An isoleucine on a helix of the target, a DUF721 domain-containing protein from a Gracilibacteria bacterium, lies beneath the CDR2 loop of a nanobody. Nearby, an alanine and a leucine extend the nonpolar surface, with an aspartate at one end and an asparagine and a lysine at the other. All structures and outcomes here are computer predictions, not measurements.

Target: MKKLSIQDFNTNFRSNRDIETALAWNALKKYLEENNQSRVFASVKSIKVGEKNITISTKKSIINQELTMMKEGLIRSFEAAIKPLRDFKCEKIYFN

Starting nanobody: EVQLVESGGGLVQAGGSLRLSCVASGIGANLDVMAWYRQPPGNERDWVATIYRSSTAYADSVKGRFTVSRDNAKNTLYLQMNSLEPEDTATYYCWDYNRWIWGQGTLVTVSS

The two are predicted to dock like this:
């Protein structure tokens, strides 16, 4: 099995993270609009895409509870949005 | 309403080069996260490359041969295709992630 060089990994990792974050924002926006939850989107302060997880920060417990109720649809939306770049399996979404 | 129009496709010999363009036009037209996809004859649409600001990502099959770039002043997305192979034959589409719209496509045929 051939190993990727450290240089190849670092270049792809940094480039993909900016794009993945933008894709996650677009996916969240689309999902919430389709579910008549656009007001929830306005409360989202940040999204961080990890290797197997996503962290969504709103700093509001009631909004986090609303997002948690949509978790399964959000996971599928994030996975579909990032799939072209890498095989992203979203094992967990953190809400804080 | 924003529209995407691809151009630059054509017939080229293997080993050759082509540059595709995708112009975004209309009120509020600007480029955000953009991608190139391609659809080989009789097949599904495959991802080729994505660009956001200065960050790019490529499918393994085109890495090192294709370069995606943008000219924000012209609202134009580019795909420079070098070292073309017959397997690159497809209709190439640009995709706007933020607006969820496709262009009409431009056909690239690579002959051996």
């Amino acid at each position: 099995m051939k190993k990727l060089s450290i240089q190849d990994f670092n270049t792809n990792f940094r480039s993909n993270r900016d794009i993945e974050t933008a894709l996650a924002w677009n996916a969240l926006k689309k999902y919430l609009e389709e579910n008549n939850q656009s007001r929830v989107f306005a409360s989202v302060k940040s999204i961080k895409v990890g290797e197997k997880n996503i962290t969504i920060s709103t700093k509001k417990s009631i909004i986090n509870q609303e997002l948690t109720m949509m978790k399964e649809g959000l996971i599928r939306s994030f996975e579909a949005a990032i799939k072209p770049l890498r095989d992203f399996k979203c094992e967990k979404i953190y809400f804080n | 309403e924003v529209q995407l129009v691809e151009s630059g496709g054509g017939l080229v010999q293997a080993g050759g080069s082509l540059r595709l363009s995708c112009v975004a036009s209309g009120i509020g037209a600007n480029l955000d996260v953009m991608a190139w996809y391609r659809q080989p004859p009789g097949n599904e649409r495959d991802w080729v490359a994505t660009i956001y600001r200065s960050s790019t990502a490529y499918a393994d099959s085109v890495k090192g041969r294709f370069t995606v770039s943008r000219d924000n002043a012209k609202n134009t997305l580019y795909l420079q295709m070098n070292s073309l192979e017959p397997e690159d034959t497809a209709t190439y589409y640009c995709w706007d992630y933020n607006r969820w719209i496709w262009g009409q496509g431009t056909l690239v045929t690579v002959s051996s």

Residues are numbered sequentially along each chain, without an antibody numbering scheme. Each variant is compared with its parent, the best design so far.

We begin with Asn98 to Glu in the binder's CDR3, where the asparagine hydrogen-bonds to target Asn26. With this replacement, predicted binding weakens. The variant has no reliable pose, so one can only suspect that a longer, charged side chain fails to reproduce the amide's bond in this setting.

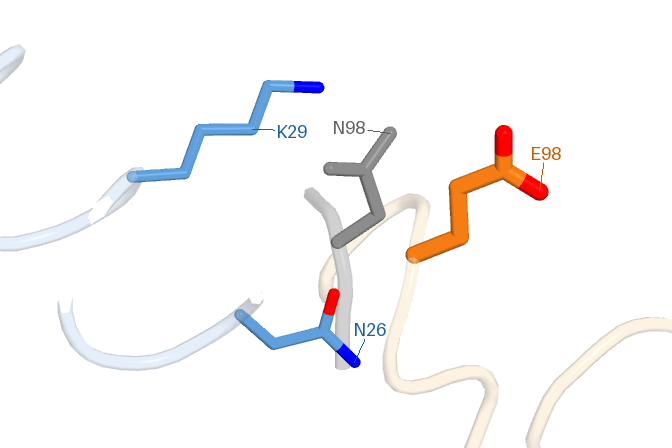
Asn98 to Glu beside target Asn26 and Lys29, with the old side chain gray, the new one orange and target residues blue. Here and below, any dashes link polar atoms that lie close in one sampled model; the text follows the consensus of the predictions, so the two can differ.

Ser55 to Lys changes a CDR2 residue that rests against target Ser15 and Ile19 and hydrogen-bonds to Asp18. This replacement in the binder weakens modelled binding, and the docking becomes uncertain. Lysine might seem a natural partner for an aspartate, but it is probably too long for a spot where serine already reaches.

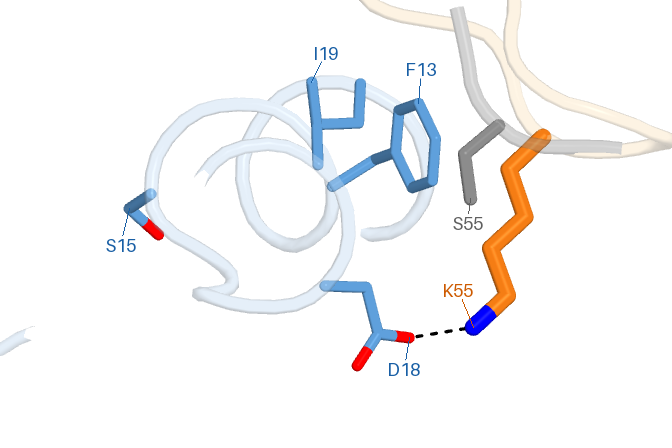
Ser55 to Lys with target Phe13, Ser15, Asp18 and Ile19.

Trp100 to Ser removes a CDR3 ring that lies against target Lys30. The predicted effect, judged against the parent, is an improvement. Serine hydrogen-bonds to Lys30, suggesting that the lysine is better served by a small polar partner than by a bulky aromatic one. Ser100 is carried forward.

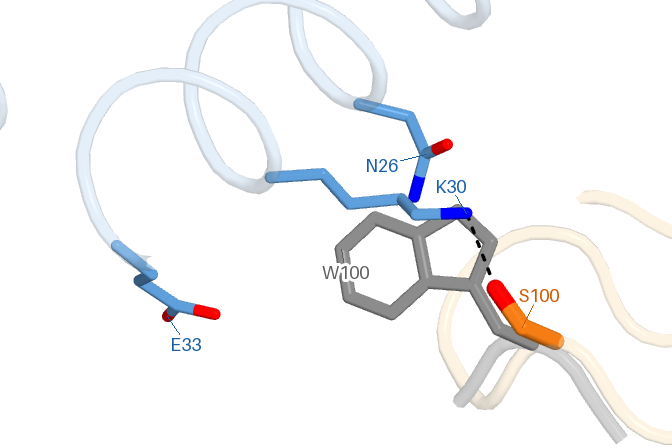
Trp100 to Ser with target Asn26, Lys30 and Glu33.

Tyr52 to Ile alters the CDR2 side chain covering target Ala22. For this variant, the interface is expected to bind far worse. No dependable pose emerges. Alanine's tiny side chain leaves room above the helix, which a broad ring plausibly fills better than a branched aliphatic group.

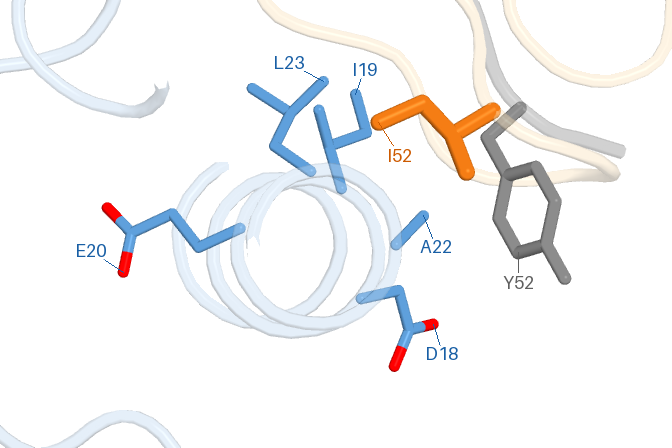
Tyr52 to Ile, laid onto the parent's pose, with target Asp18, Ile19, Glu20, Ala22 and Leu23.

Ser55 to Lys returns, now alongside Ser100, with the original serine still meeting target Ser15, Asp18 and Ile19. With lysine installed, the nanobody is predicted to be a far inferior binder. Again it cannot be placed with confidence, so the apparent need for a short side chain holds in both backgrounds.

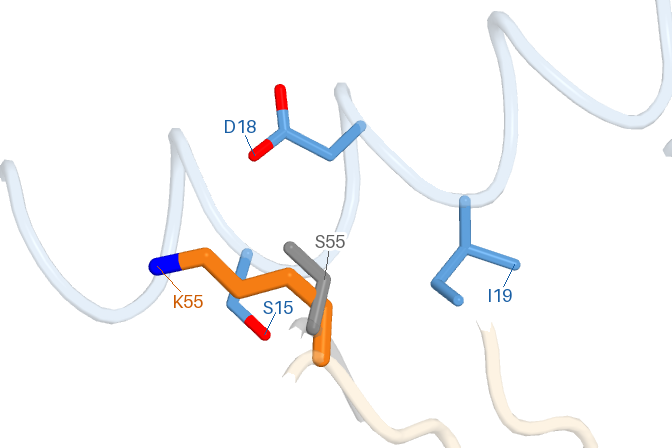
Ser55 to Lys with target Ser15, Asp18 and Ile19.

Ser100 to Asp puts a carboxylate in place of the binder hydroxyl that bonds to target Lys30. In the parent, this shifts computed binding sharply for the worse. There is no trustworthy pose to explain why. The opposite charges may not meet in a geometry that repays the cost of stripping water from them.

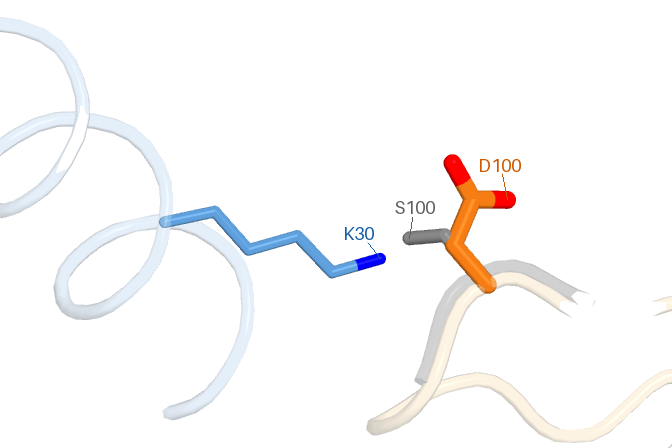
Ser100 to Asp with target Lys30.

Tyr97 to Arg affects a CDR3 residue that packs against target Leu23 and makes a backbone hydrogen bond with Asn26. With arginine, predicted binding falls steeply, and the arrangement of the complex is left in doubt. A flexible, charged side chain is presumably a poor substitute for a ring against leucine.

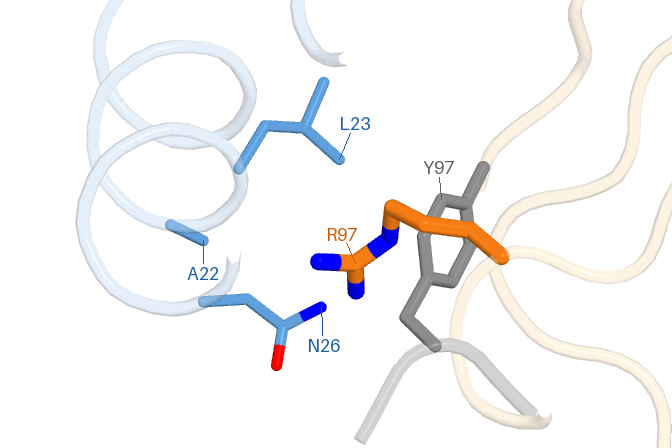
Tyr97 to Arg with target Ala22, Leu23 and Asn26.

Val33 to Leu lengthens a CDR1 side chain that only grazes target Leu23. This replacement in the binder greatly strengthens predicted binding. Leucine settles against both Ala22 and Leu23, so its extra reach probably closes a gap over the nonpolar face of the helix. Leu33 joins Ser100 in the parent.

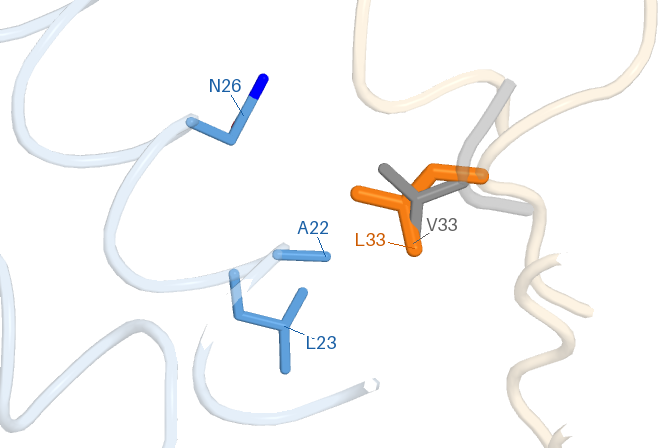
Val33 to Leu with target Ala22, Leu23 and Asn26.

Asn98 to Glu is tried in this new setting, where the binder's asparagine just brushes target Asn26 and Lys30. The modelled effect, relative to the parent, is an improvement, and Glu98 is kept. It makes a backbone hydrogen bond with Lys30, so we cannot simply credit a salt bridge. Unlike in the starting design, Asn98 has no hydrogen bond to give up here, which may explain the reversal. Positions 33 and 100 have both changed in between, and their influences cannot be separated.

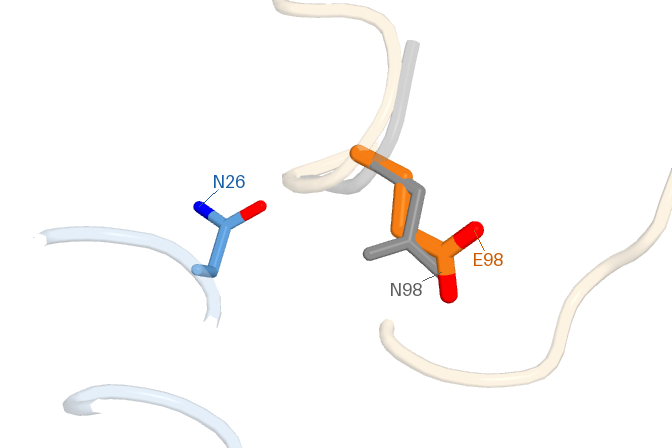
Asn98 to Glu with target Asn26.

Ser100 to Trp restores the binder's original residue in place of the serine bonded to target Lys30. For this variant, the interface is predicted to bind worse. The ring leans on the lysine again and the hydrogen bond is gone, consistent with a preference for serine that survives the other replacements.

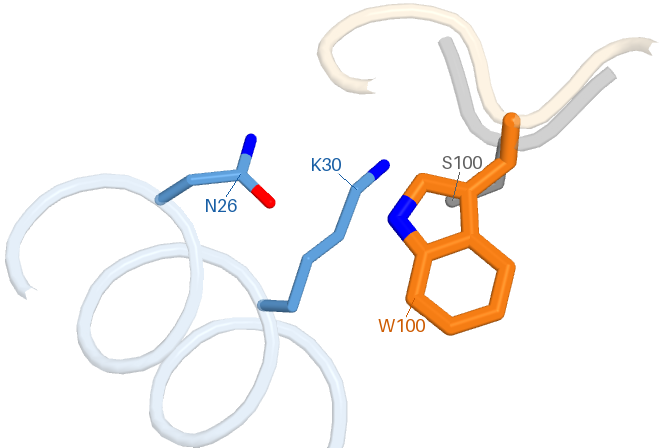
Ser100 to Trp with target Asn26 and Lys30.

Thr50 to Glu changes a CDR2 residue packed against target Ile19. With glutamate installed, the nanobody is expected to be a much poorer binder. The model finds no convincing pose. The likely difficulty is pressing a larger, charged group against a hydrophobic side chain.

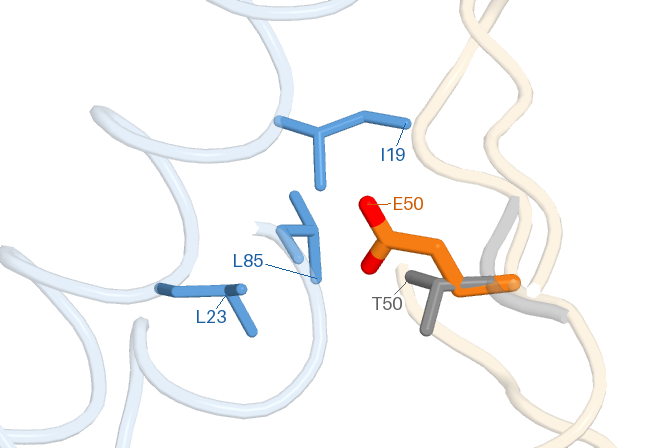
Thr50 to Glu, laid onto the parent's pose, with target Ile19, Leu23 and Leu85.

Tyr52 to Val shrinks the binder residue lying over target Ala22. Placed in the parent, it shifts predicted binding very unfavorably. Valine does contact Ile19 and Ala22, but the binder's Leu33 loses its packing on Leu23, and its Thr50 comes away from Ile19. Together with the isoleucine result, this suggests that the tyrosine helps seat its neighbors as well as itself.

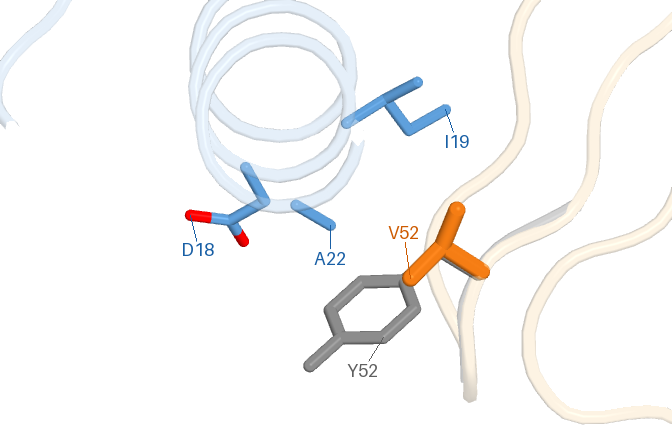
Tyr52 to Val with target Asp18, Ile19 and Ala22.

Leu33 to Trp enlarges the CDR1 residue that sits on target Ala22 and Leu23. With tryptophan, computed binding weakens greatly, and no pose is well supported. The space that accepts leucine is probably too tight for a rigid double ring.

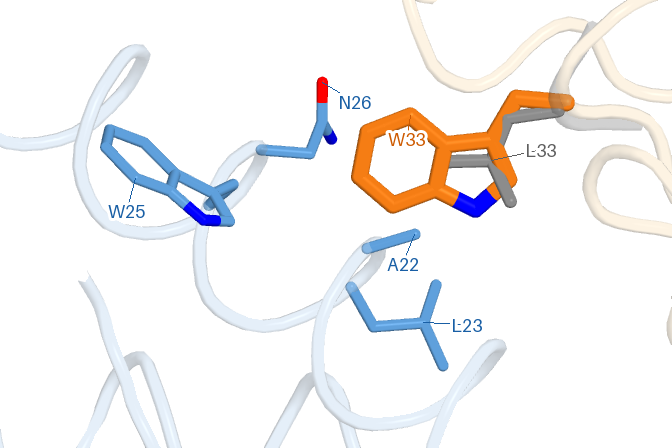
Leu33 to Trp, laid onto the parent's pose, with target Ala22, Leu23, Trp25 and Asn26.

Thr56 to Met concerns a CDR2 residue in only glancing contact with target Ser15 and Ile19. This replacement in the binder leaves predicted binding about as it is, and the parent stays. Methionine touches the same residues just as lightly, suggesting that this side chain points mostly away from the interface.

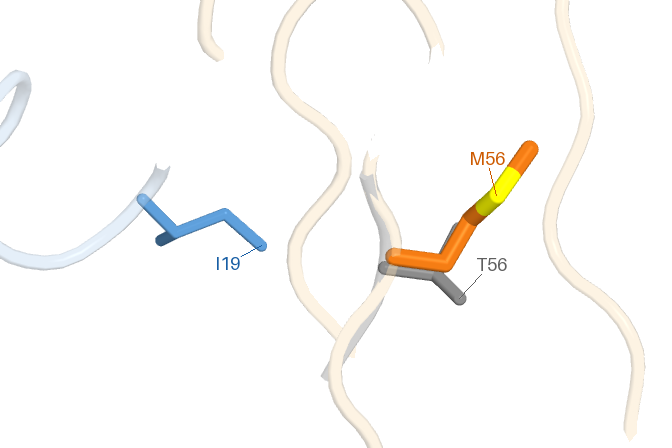
Thr56 to Met with target Ile19.

Thr50 to Ala trims the binder side chain resting on target Ile19. The computed effect, against the parent, is a reduction in binding. Alanine scarcely reaches the isoleucine, so threonine's modest bulk appears to supply useful packing without the burden of glutamate's charge.

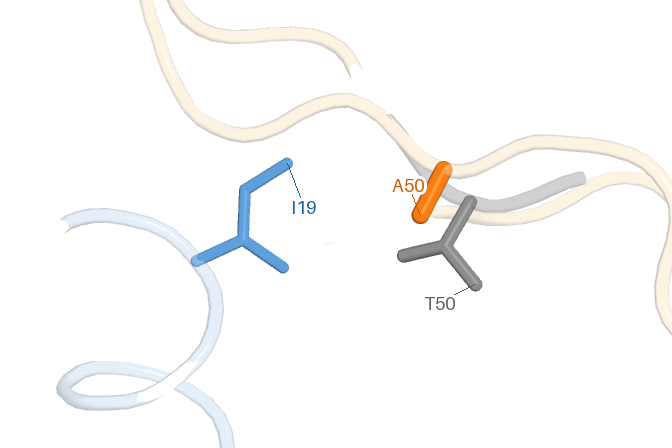
Thr50 to Ala with target Ile19.

Leu33 to Thr puts a shorter, polar residue where the binder packs against target Ala22 and Leu23. For this variant, the interface is predicted to bind far worse, and its geometry is unresolved. Threonine presumably reopens the gap that valine left, while also bringing a hydroxyl to a greasy surface.

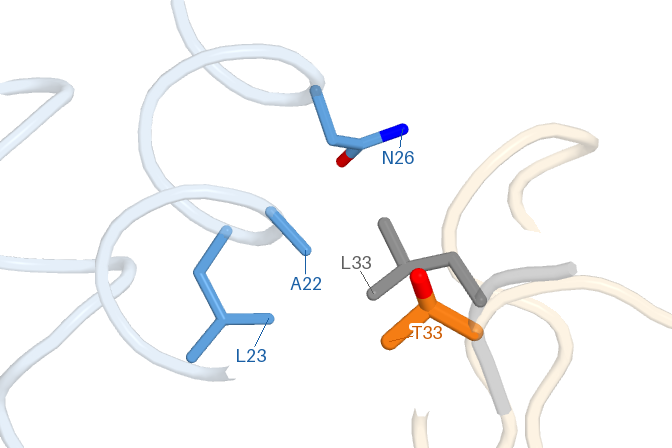
Leu33 to Thr with target Ala22, Leu23 and Asn26.

The best design overall carries Val33 to Leu, Asn98 to Glu and Trp100 to Ser. Its interface is modelled with confidence, and it is predicted to bind far better than the starting nanobody.

Final nanobody: EVQLVESGGGLVQAGGSLRLSCVASGIGANLDLMAWYRQPPGNERDWVATIYRSSTAYADSVKGRFTVSRDNAKNTLYLQMNSLEPEDTATYYCWDYERSIWGQGTLVTVSS

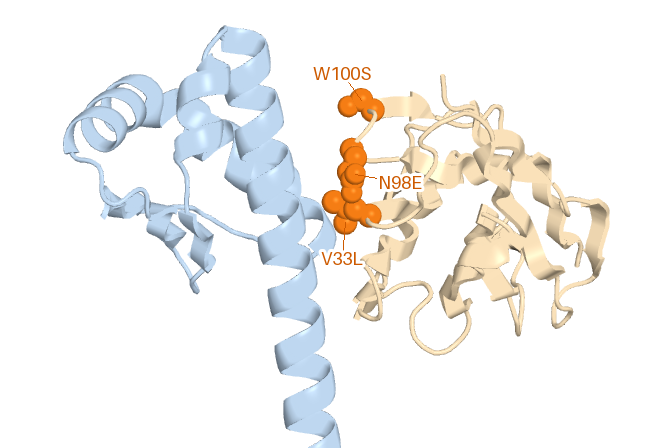
The final complex, with the target pale blue, the binder pale orange and side chains that differ from the start as orange spheres.

What the predictions favor for this target is a closely fitted cover over its Ile19, Ala22 and Leu23. On the binder, that means a medium-sized aliphatic leucine at 33, a compact, uncharged threonine at 50, and tyrosine rings at 52 and 97. Binder Trp47 and Ala57 extend the cover to target Leu85, with Trp47 also meeting Pro84, though neither was varied. At the polar ends, the predictions favor small hydrogen-bonding residues, Ser55 for target Asp18 and Ser100 for target Lys30. Glutamate helps at binder position 98 once Leu33 and Ser100 are present, while position 56 accepts methionine without gain.

The changes to avoid are charges against the nonpolar patch, branched aliphatic residues in place of Tyr52, trimming Thr50, anything much larger or more polar than leucine at 33, and a return to tryptophan at 100. Nor is a nearby opposite charge reason enough for a replacement: both Lys55 and Asp100 are predicted to bind worse than the serines they replace.